A surface rich in lysine and arginine, with a small nonpolar patch among the charges, poses a chemical problem: a binder must cover the patch while compensating any charged groups it takes out of water. Here that surface belongs to a LytTR family transcriptional regulator from Capnocytophaga, and the binder is a nanobody.

Target sequence: MGACKEQWAAFVWAYAQNYHAQQQGFERLSIRTAEGIELIPLASILYLQSDKGYTTFCLESRETILISKVLKVYEALLPASQFIRCHQSYLVNARYVRKYYKEGILELTTGEHIPVAERRRELVQQWLMKSE

Starting nanobody: QVQLQESGGGLVQPGGSLRLSCAASGDIRRIDDVGWYRQAPGHQRELVAVKSPQGETYYTESVKGRFTISRDNARKMVYLQMNSLKPEDTAVYYCNADILEAGDPSGETFDYWGQGTQVTVSS

Modelled complex:
């Protein structure tokens, strides 16, 4: 009973912080690490790459972060309006896509080439055209 | 052709249990990640649980400690044991799996979905 008021206040504060961040476009992904909680701005993520039960976050800074959760988890957590699963092994932040080659390659603004799975090529093309 | 078929849904009272099953059939070479999603009316579909072929699991926060995903690779079955069910667990539950079709030269998996099974928790 005595802890309910304090828990409620903390909940309201955390909710308000997340709400304001989303409204201002500073969305973040929270990841627990051995050192604590790491907050990764969505805008800093170039793409995610699957690595045998692990996911590598490739950031615009060229920093990488390896996390022991599969890519499917992050596909579900990240907004589908911003990230596209173009390949079984890749989830790409659309804001960094510069060009889509019809051979099934996404070129990022930072120079990386990301493969697009054959079965996903039409879906990816439609997805990119939709944002116009 | 590859198909996923769920079963085991139904009506249950709060605090009750259900076990969902998902049978994968067709020309399958390998099943990679398997998962369960759910969708309540008026809501977006949400991930409930995932299990990698290496055994790593993920559960959305609202079901941790109550739900358990498991798989039987020999029988190509995926399960979701749901305990201590709550009204907010009411949804259509979908089985999902990343599957490599036999004879696919690309080596690429593709995600397959079941038709869904209704779970209703009400007093």
């Amino acid at each position: 009973m005595g802890a309910c008021k304090e828990q409620w206040a903390a909940f309201v504060w955390a909710y308000a912080q997340n709400y304001h961040a989303q409204q201002q476009g500073f969305e973040r992904l929270s990841i627990r690490t051995a050192e604590g909680i790491e907050l990764i701005p969505l805008a800093s993520i170039l793409y995610l790459q699957s690595d045998k039960g692990y996911t590598t976050f490739c950031l615009e800074s060229r920093e990488t972060i390896l996390i022991s959760k599969v890519l499917k988890v992050y596909e579900a957590l990240l907004p589908a309006s911003q990230f596209i699963r173009c390949h079984q092994s890749y989830l790409v932040n659309a804001r960094y896509v510069r060009k889509y080659y019809k051979e099934g390659i996404l070129e990022l603004t930072t120079g990386e080439h990301i493969p697009v799975a054959e079965r996903r090529r039409e879906l990816v093309q439609q997805w990119l055209m939709k944002s116009e | 052709q590859v198909q996923l078929q769920e079963s085991g849904g139904g009506l249950v009272q709060p605090g009750g249990s259900l076990r969902l099953s998902c049978a994968a059939s067709g020309d399958i070479r390998r099943i990679d990640d398997v998962g369960w999603y759910r969708q309540a009316p008026g809501h977006q579909r949400e991930l409930v649980a995932v299990k990698s072929p290496q055994g790593e699991t993920y559960y959305t926060e609202s079901v941790k400690g109550r739900f358990t995903i498991s798989r039987d690779n020999a029988r190509k079955m995926v399960y979701l044991q749901m305990n201590s069910l709550k009204p907010e667990d009411t949804a259509v539950y979908y089985c999902n799996a990343d599957i490599l079709e036999a004879g696919d030269p690309s080596g690429e998996t593709f995600d397959y979905w079941g038709q869904g099974t209704q779970v209703t928790v009400s007093s």

Residues are numbered sequentially along each chain, without an antibody numbering scheme. All structures are models, and every verdict on binding is computed from them rather than measured. Each variant is made from and compared with the reference, the best design so far, beginning with the starting nanobody.

## Variant 1: p.Asp111Asn

Asp111 in the binder's CDR3 forms a salt bridge with target Arg120. What happens when it becomes a neutral amide?

Prediction: The modelled interaction gets much weaker, and no reliable pose emerges. Since asparagine is nearly the same size, the lost charge is the likely cause.

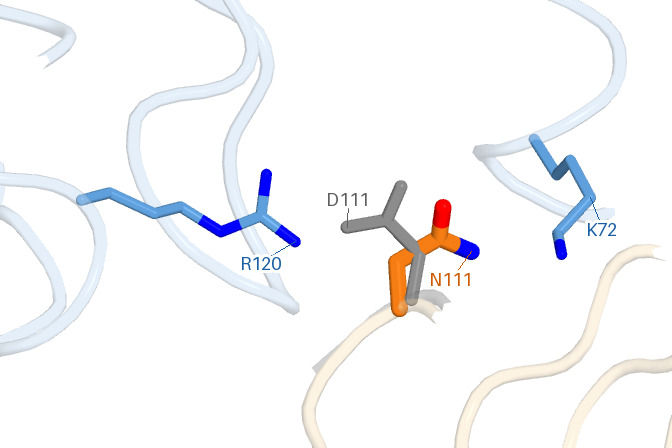
The p.Asp111Asn variant laid onto the reference pose, with the old side chain gray, the new one orange, and target Lys72 and Arg120 blue. Throughout, dashed lines are the polar contacts of just the one model drawn; the text follows the consensus of the predictions, so the two can differ.

## Variant 2: p.Asp98Asn

Binder Asp98, also in CDR3, pairs with the charge of target Lys72. How does asparagine fare here?

Prediction: The replacement is predicted to be tolerated, and the reference stays. The nanobody sits differently, with Asn98 lying against target Arg119 and hydrogen bonding to it, which may offset the lost salt bridge.

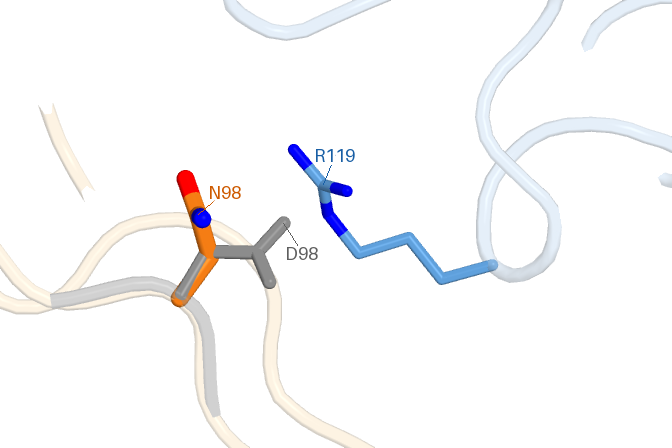
The p.Asp98Asn replacement beside target Arg119, with the old binder laid onto the new pose.

## Variant 3: p.Gly107Ala

Gly107 of CDR3 only grazes target Gln88. What does an added methyl group do?

Prediction: Computed binding is about the same, so glycine remains. Alanine also just brushes Gln88, apparently adding little useful surface.

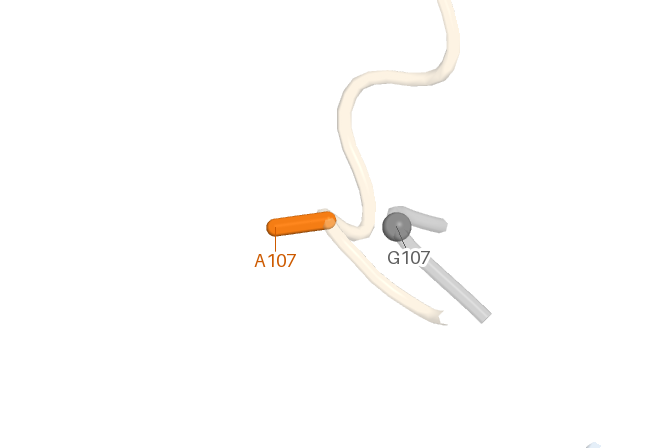
The p.Gly107Ala replacement, with no target residue near enough to draw.

## Variant 4: p.Glu101Asp

CDR3's Glu101 makes a salt bridge with target Arg119. Does shortening the acid matter?

Prediction: The variant performs much like the reference in silico and is not kept. The pose shifts, Asp101 has no lasting target contact, and binder Val50 leaves target Lys72. This salt bridge seems dispensable.

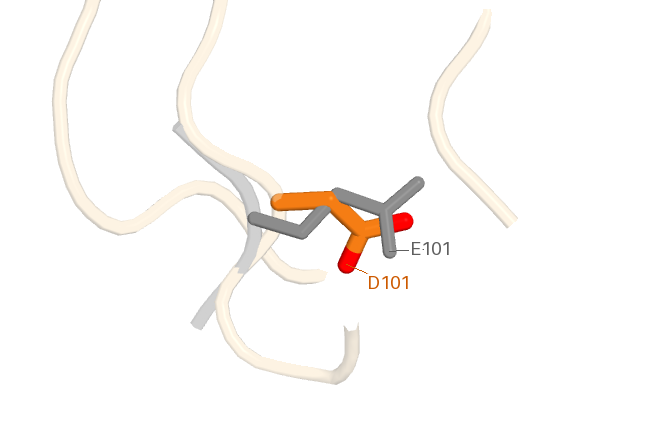
The p.Glu101Asp replacement, with the old binder laid onto the new pose and no target residue within drawing range.

## Variant 5: p.Gln54Lys

Gln54 in the binder's CDR2 lightly contacts target Lys52 and Gly53. What follows from a positive charge here?

Prediction: Modelled binding hardly changes, and the reference stands. Lys54 hydrogen bonds to the backbone of target Lys52, perhaps balancing the repulsion between like charges.

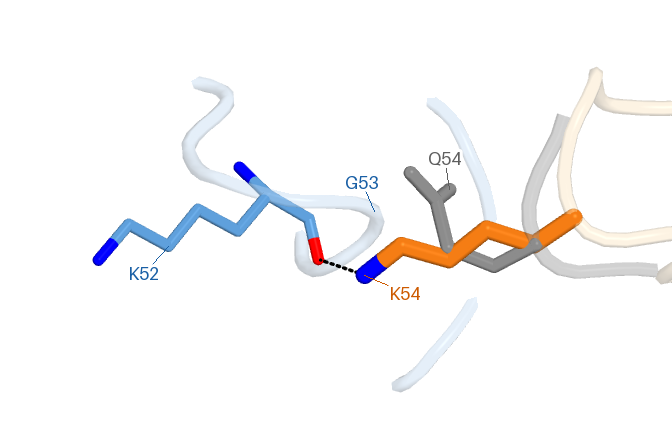
The p.Gln54Lys replacement near target Lys52 and Gly53.

## Variant 6: p.Tyr58Leu

Tyr58 of CDR2 rests against target Lys69 and Val73. How does leucine compare with the aromatic ring?

Prediction: Leucine is predicted to be severely damaging, leaving no dependable pose. Nonpolar character alone seems insufficient without tyrosine's reach, flat face or hydroxyl.

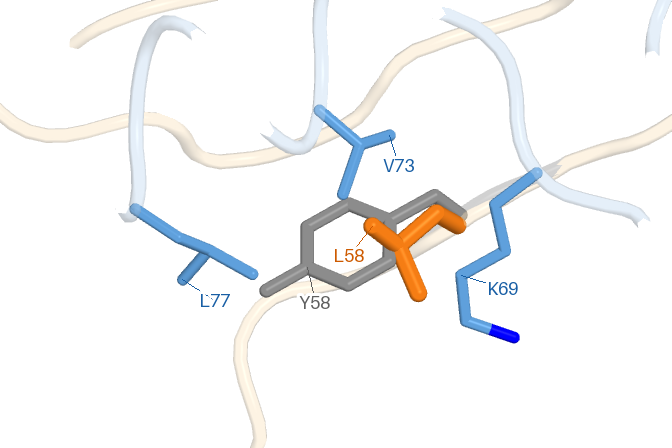
The p.Tyr58Leu variant laid onto the reference pose, with target Lys69, Val73 and Leu77.

## Variant 7: p.Asn96Ser

Asn96 in CDR3 hydrogen bonds to target Lys72. What is the effect of a smaller polar side chain?

Prediction: This variant underperforms badly in silico and cannot be placed with confidence. Serine can accept a hydrogen bond, but may be too short to reach the lysine.

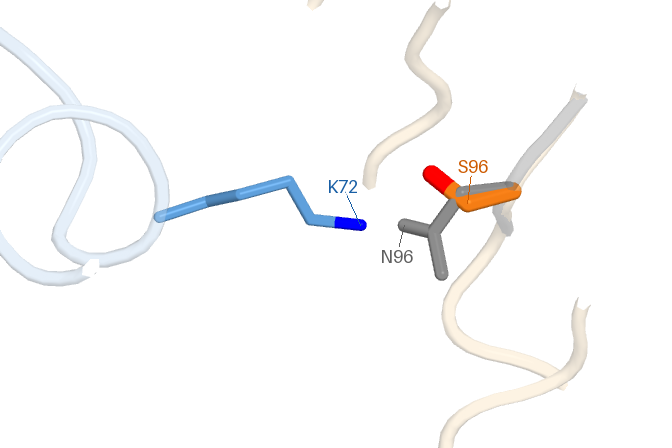
The p.Asn96Ser variant overlaid on the reference pose, beside target Lys72.

## Variant 8: p.Asn96Ile

What if binder Asn96, the hydrogen bond partner of target Lys72, becomes a branched hydrocarbon?

Prediction: Isoleucine is computed to be highly unfavorable, and the pose is uncertain. Together with the serine result, this suggests that the lysine needs an acceptor at a particular distance.

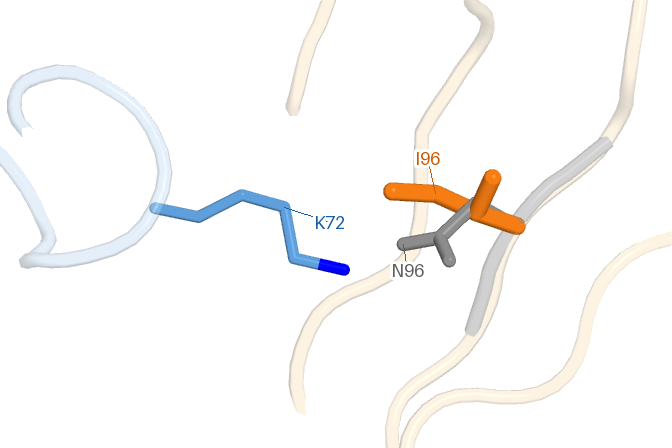
Target Lys72 and the p.Asn96Ile variant, laid onto the reference pose.

## Variant 9: p.Phe110Tyr

Phe110 of CDR3 lies against target Arg119. What comes of adding a hydroxyl to its ring?

Prediction: The replacement is predicted to improve binding, and this variant becomes the reference. The pose shifts while the ring stays against Arg119. A more polar ring may suit these charged surroundings, though the contacts do not explain the gain.

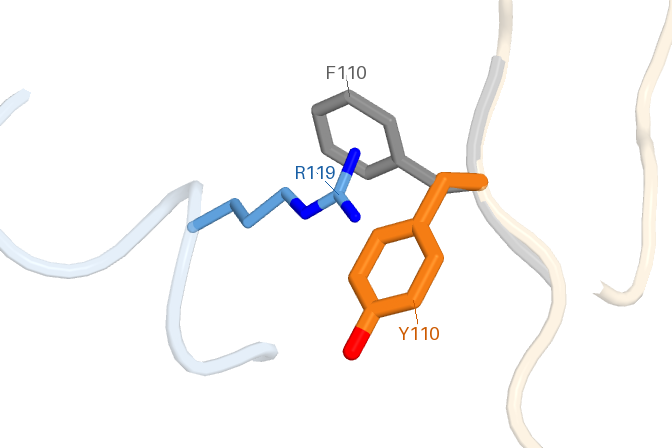
The p.Phe110Tyr replacement at target Arg119, with the old binder laid onto the new pose.

## Variant 10: p.Gln54Glu

In the current reference, binder Gln54 hydrogen bonds to the backbone of target Lys52. How does an acid of similar shape fare?

Prediction: The modelled interaction gets much stronger, and Glu54 joins Tyr110 in the reference. Glu54 only skims target Lys52 and Gly53. Elsewhere, binder Tyr58 gains contact with target Lys69 and binder Thr109 hydrogen bonds to target Gln88 through backbone and side chain, while binder Val50 leaves target Val70. Longer-range attraction to the basic surface is plausible, although the tolerance of lysine here suggests that charge is not the whole explanation.

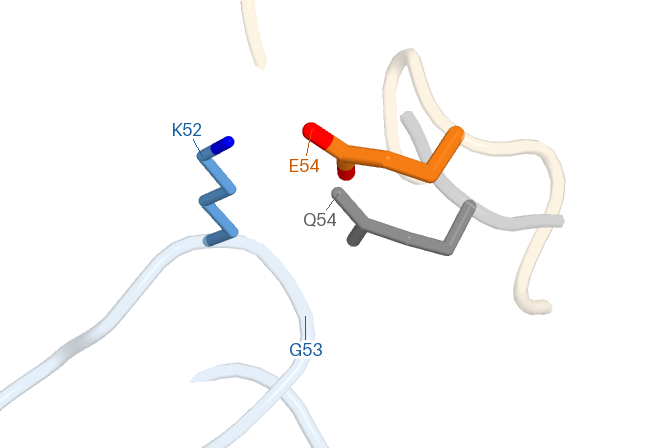
The p.Gln54Glu replacement near target Lys52 and Gly53.

## Variant 11: p.Pro53Ala

Pro53 in the binder's CDR2 has no persistent contact with the target. Does alanine make a difference?

Prediction: The variant outperforms the reference in silico and takes its place. Ala53 makes no steady contact either, but neighboring Glu54 now settles against target Lys52. Removing proline's backbone constraint may let the loop adjust.

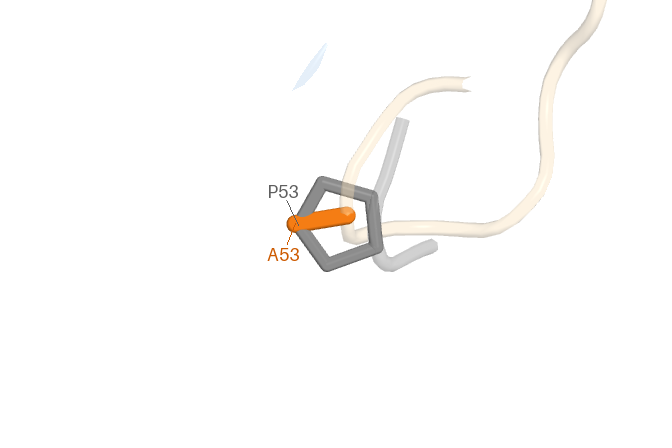
The p.Pro53Ala replacement, with the old binder laid onto the new pose and no target residue close enough to show.

## Variant 12: p.Tyr110Ser

Binder Tyr110 now lies against target Ala117, Arg119 and Arg120, and hydrogen bonds to the backbone of Glu118 and Arg119. What happens with a hydroxyl but no ring?

Prediction: Serine is predicted to impair binding, so tyrosine stays. Ser110 hydrogen bonds to target Arg119, but the packing disappears, as does the salt bridge from binder Asp111 to target Arg120. The ring probably both covers the target and steadies its neighbor.

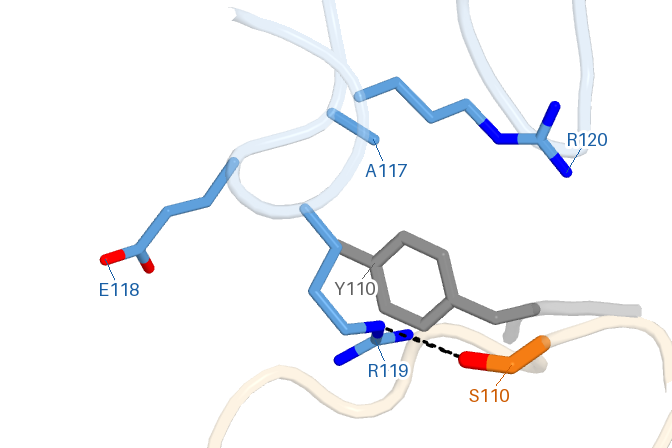
The p.Tyr110Ser replacement with target Ala117, Glu118, Arg119 and Arg120.

## Variant 13: p.Tyr58Arg

Binder Tyr58 sits against target Lys69 and Val73. How does a long, positively charged side chain do there?

Prediction: Arginine underperforms by a wide margin in silico, with no convincing pose. Repulsion from Lys69 may contribute, but the similar result with leucine points to the loss of tyrosine's fit.

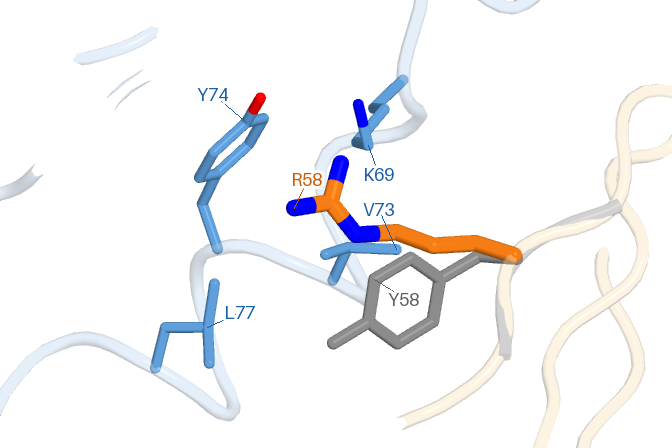
The p.Tyr58Arg variant laid onto the reference pose, with target Lys69, Val73, Tyr74 and Leu77.

## Variant 14: p.Ser52Val

Ser52 of the binder's CDR2 makes glancing contact with target Val70. What does a larger, nonpolar residue bring?

Prediction: The replacement is computed to be strongly unfavorable. Val52 does meet target Val70, but binder Asp33, Val50 and Glu54 lose their packing against target Val70, Val73 and Lys52, respectively. The added bulk probably disturbs the surrounding fit.

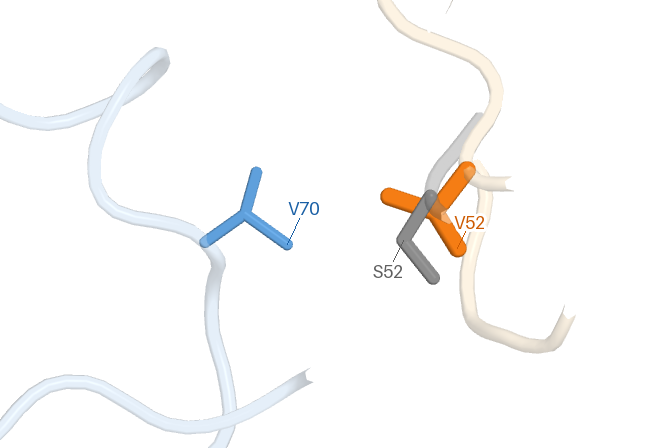
The p.Ser52Val replacement beside target Val70.

## Variant 15: p.Asn96Leu

Binder Asn96 offers its amide to target Lys72. How does leucine, similar in shape but nonpolar, compare?

Prediction: Leucine is predicted to impair binding greatly, and no trustworthy pose is found. As with serine and isoleucine, the likely cost is the loss of a well-placed hydrogen bond acceptor.

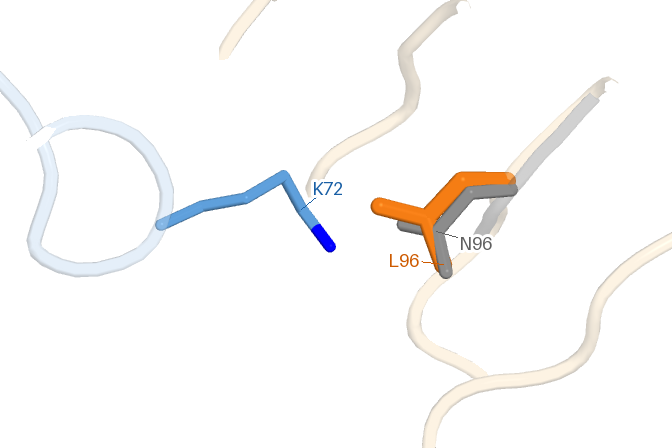
The p.Asn96Leu variant superposed on the reference pose, near target Lys72.

## The resulting design

The best design overall is variant 11, which carries p.Pro53Ala/p.Gln54Glu/p.Phe110Tyr. It far outperforms the starting nanobody in silico, and its interface is modelled with confidence.

Final sequence: QVQLQESGGGLVQPGGSLRLSCAASGDIRRIDDVGWYRQAPGHQRELVAVKSAEGETYYTESVKGRFTISRDNARKMVYLQMNSLKPEDTAVYYCNADILEAGDPSGETYDYWGQGTQVTVSS

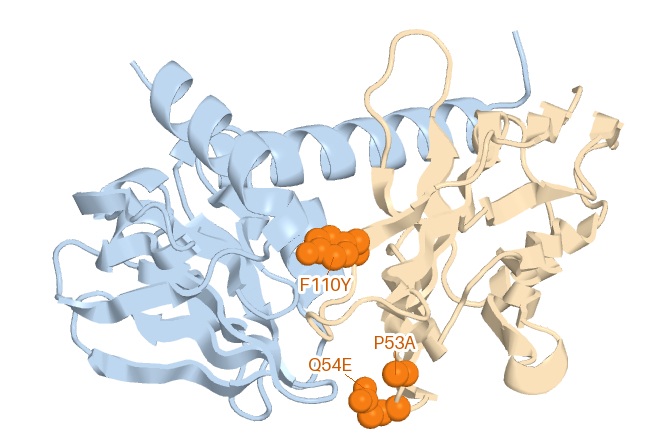
The whole final complex, with the target pale blue, the binder pale orange, and the side chains that differ from the start as orange spheres.

## What this target wants

The predictions favor acids and well-placed acceptors facing the target's basic residues. The clearest cases are binder Asp111 at target Arg120, the amide of binder Asn96 at target Lys72, and binder Glu54 near target Lys52. The salt bridges of binder Asp98 and Glu101 appear individually less important.

They also favor two binder tyrosines: Tyr58 against target Lys69 and Val73, and Tyr110 along target Ala117 to Arg120. Binder Asp33, Leu47 and Val50 together cover target Val70, Val73 and Ala76 in the model, though no variant tests them. In CDR2, a small serine at 52 and alanine in place of proline at 53 are preferred.

For predicted binding, the binder changes to avoid are neutralizing Asp111, giving up the amide at 96, removing the ring at 58 or 110, and adding branched bulk at 52.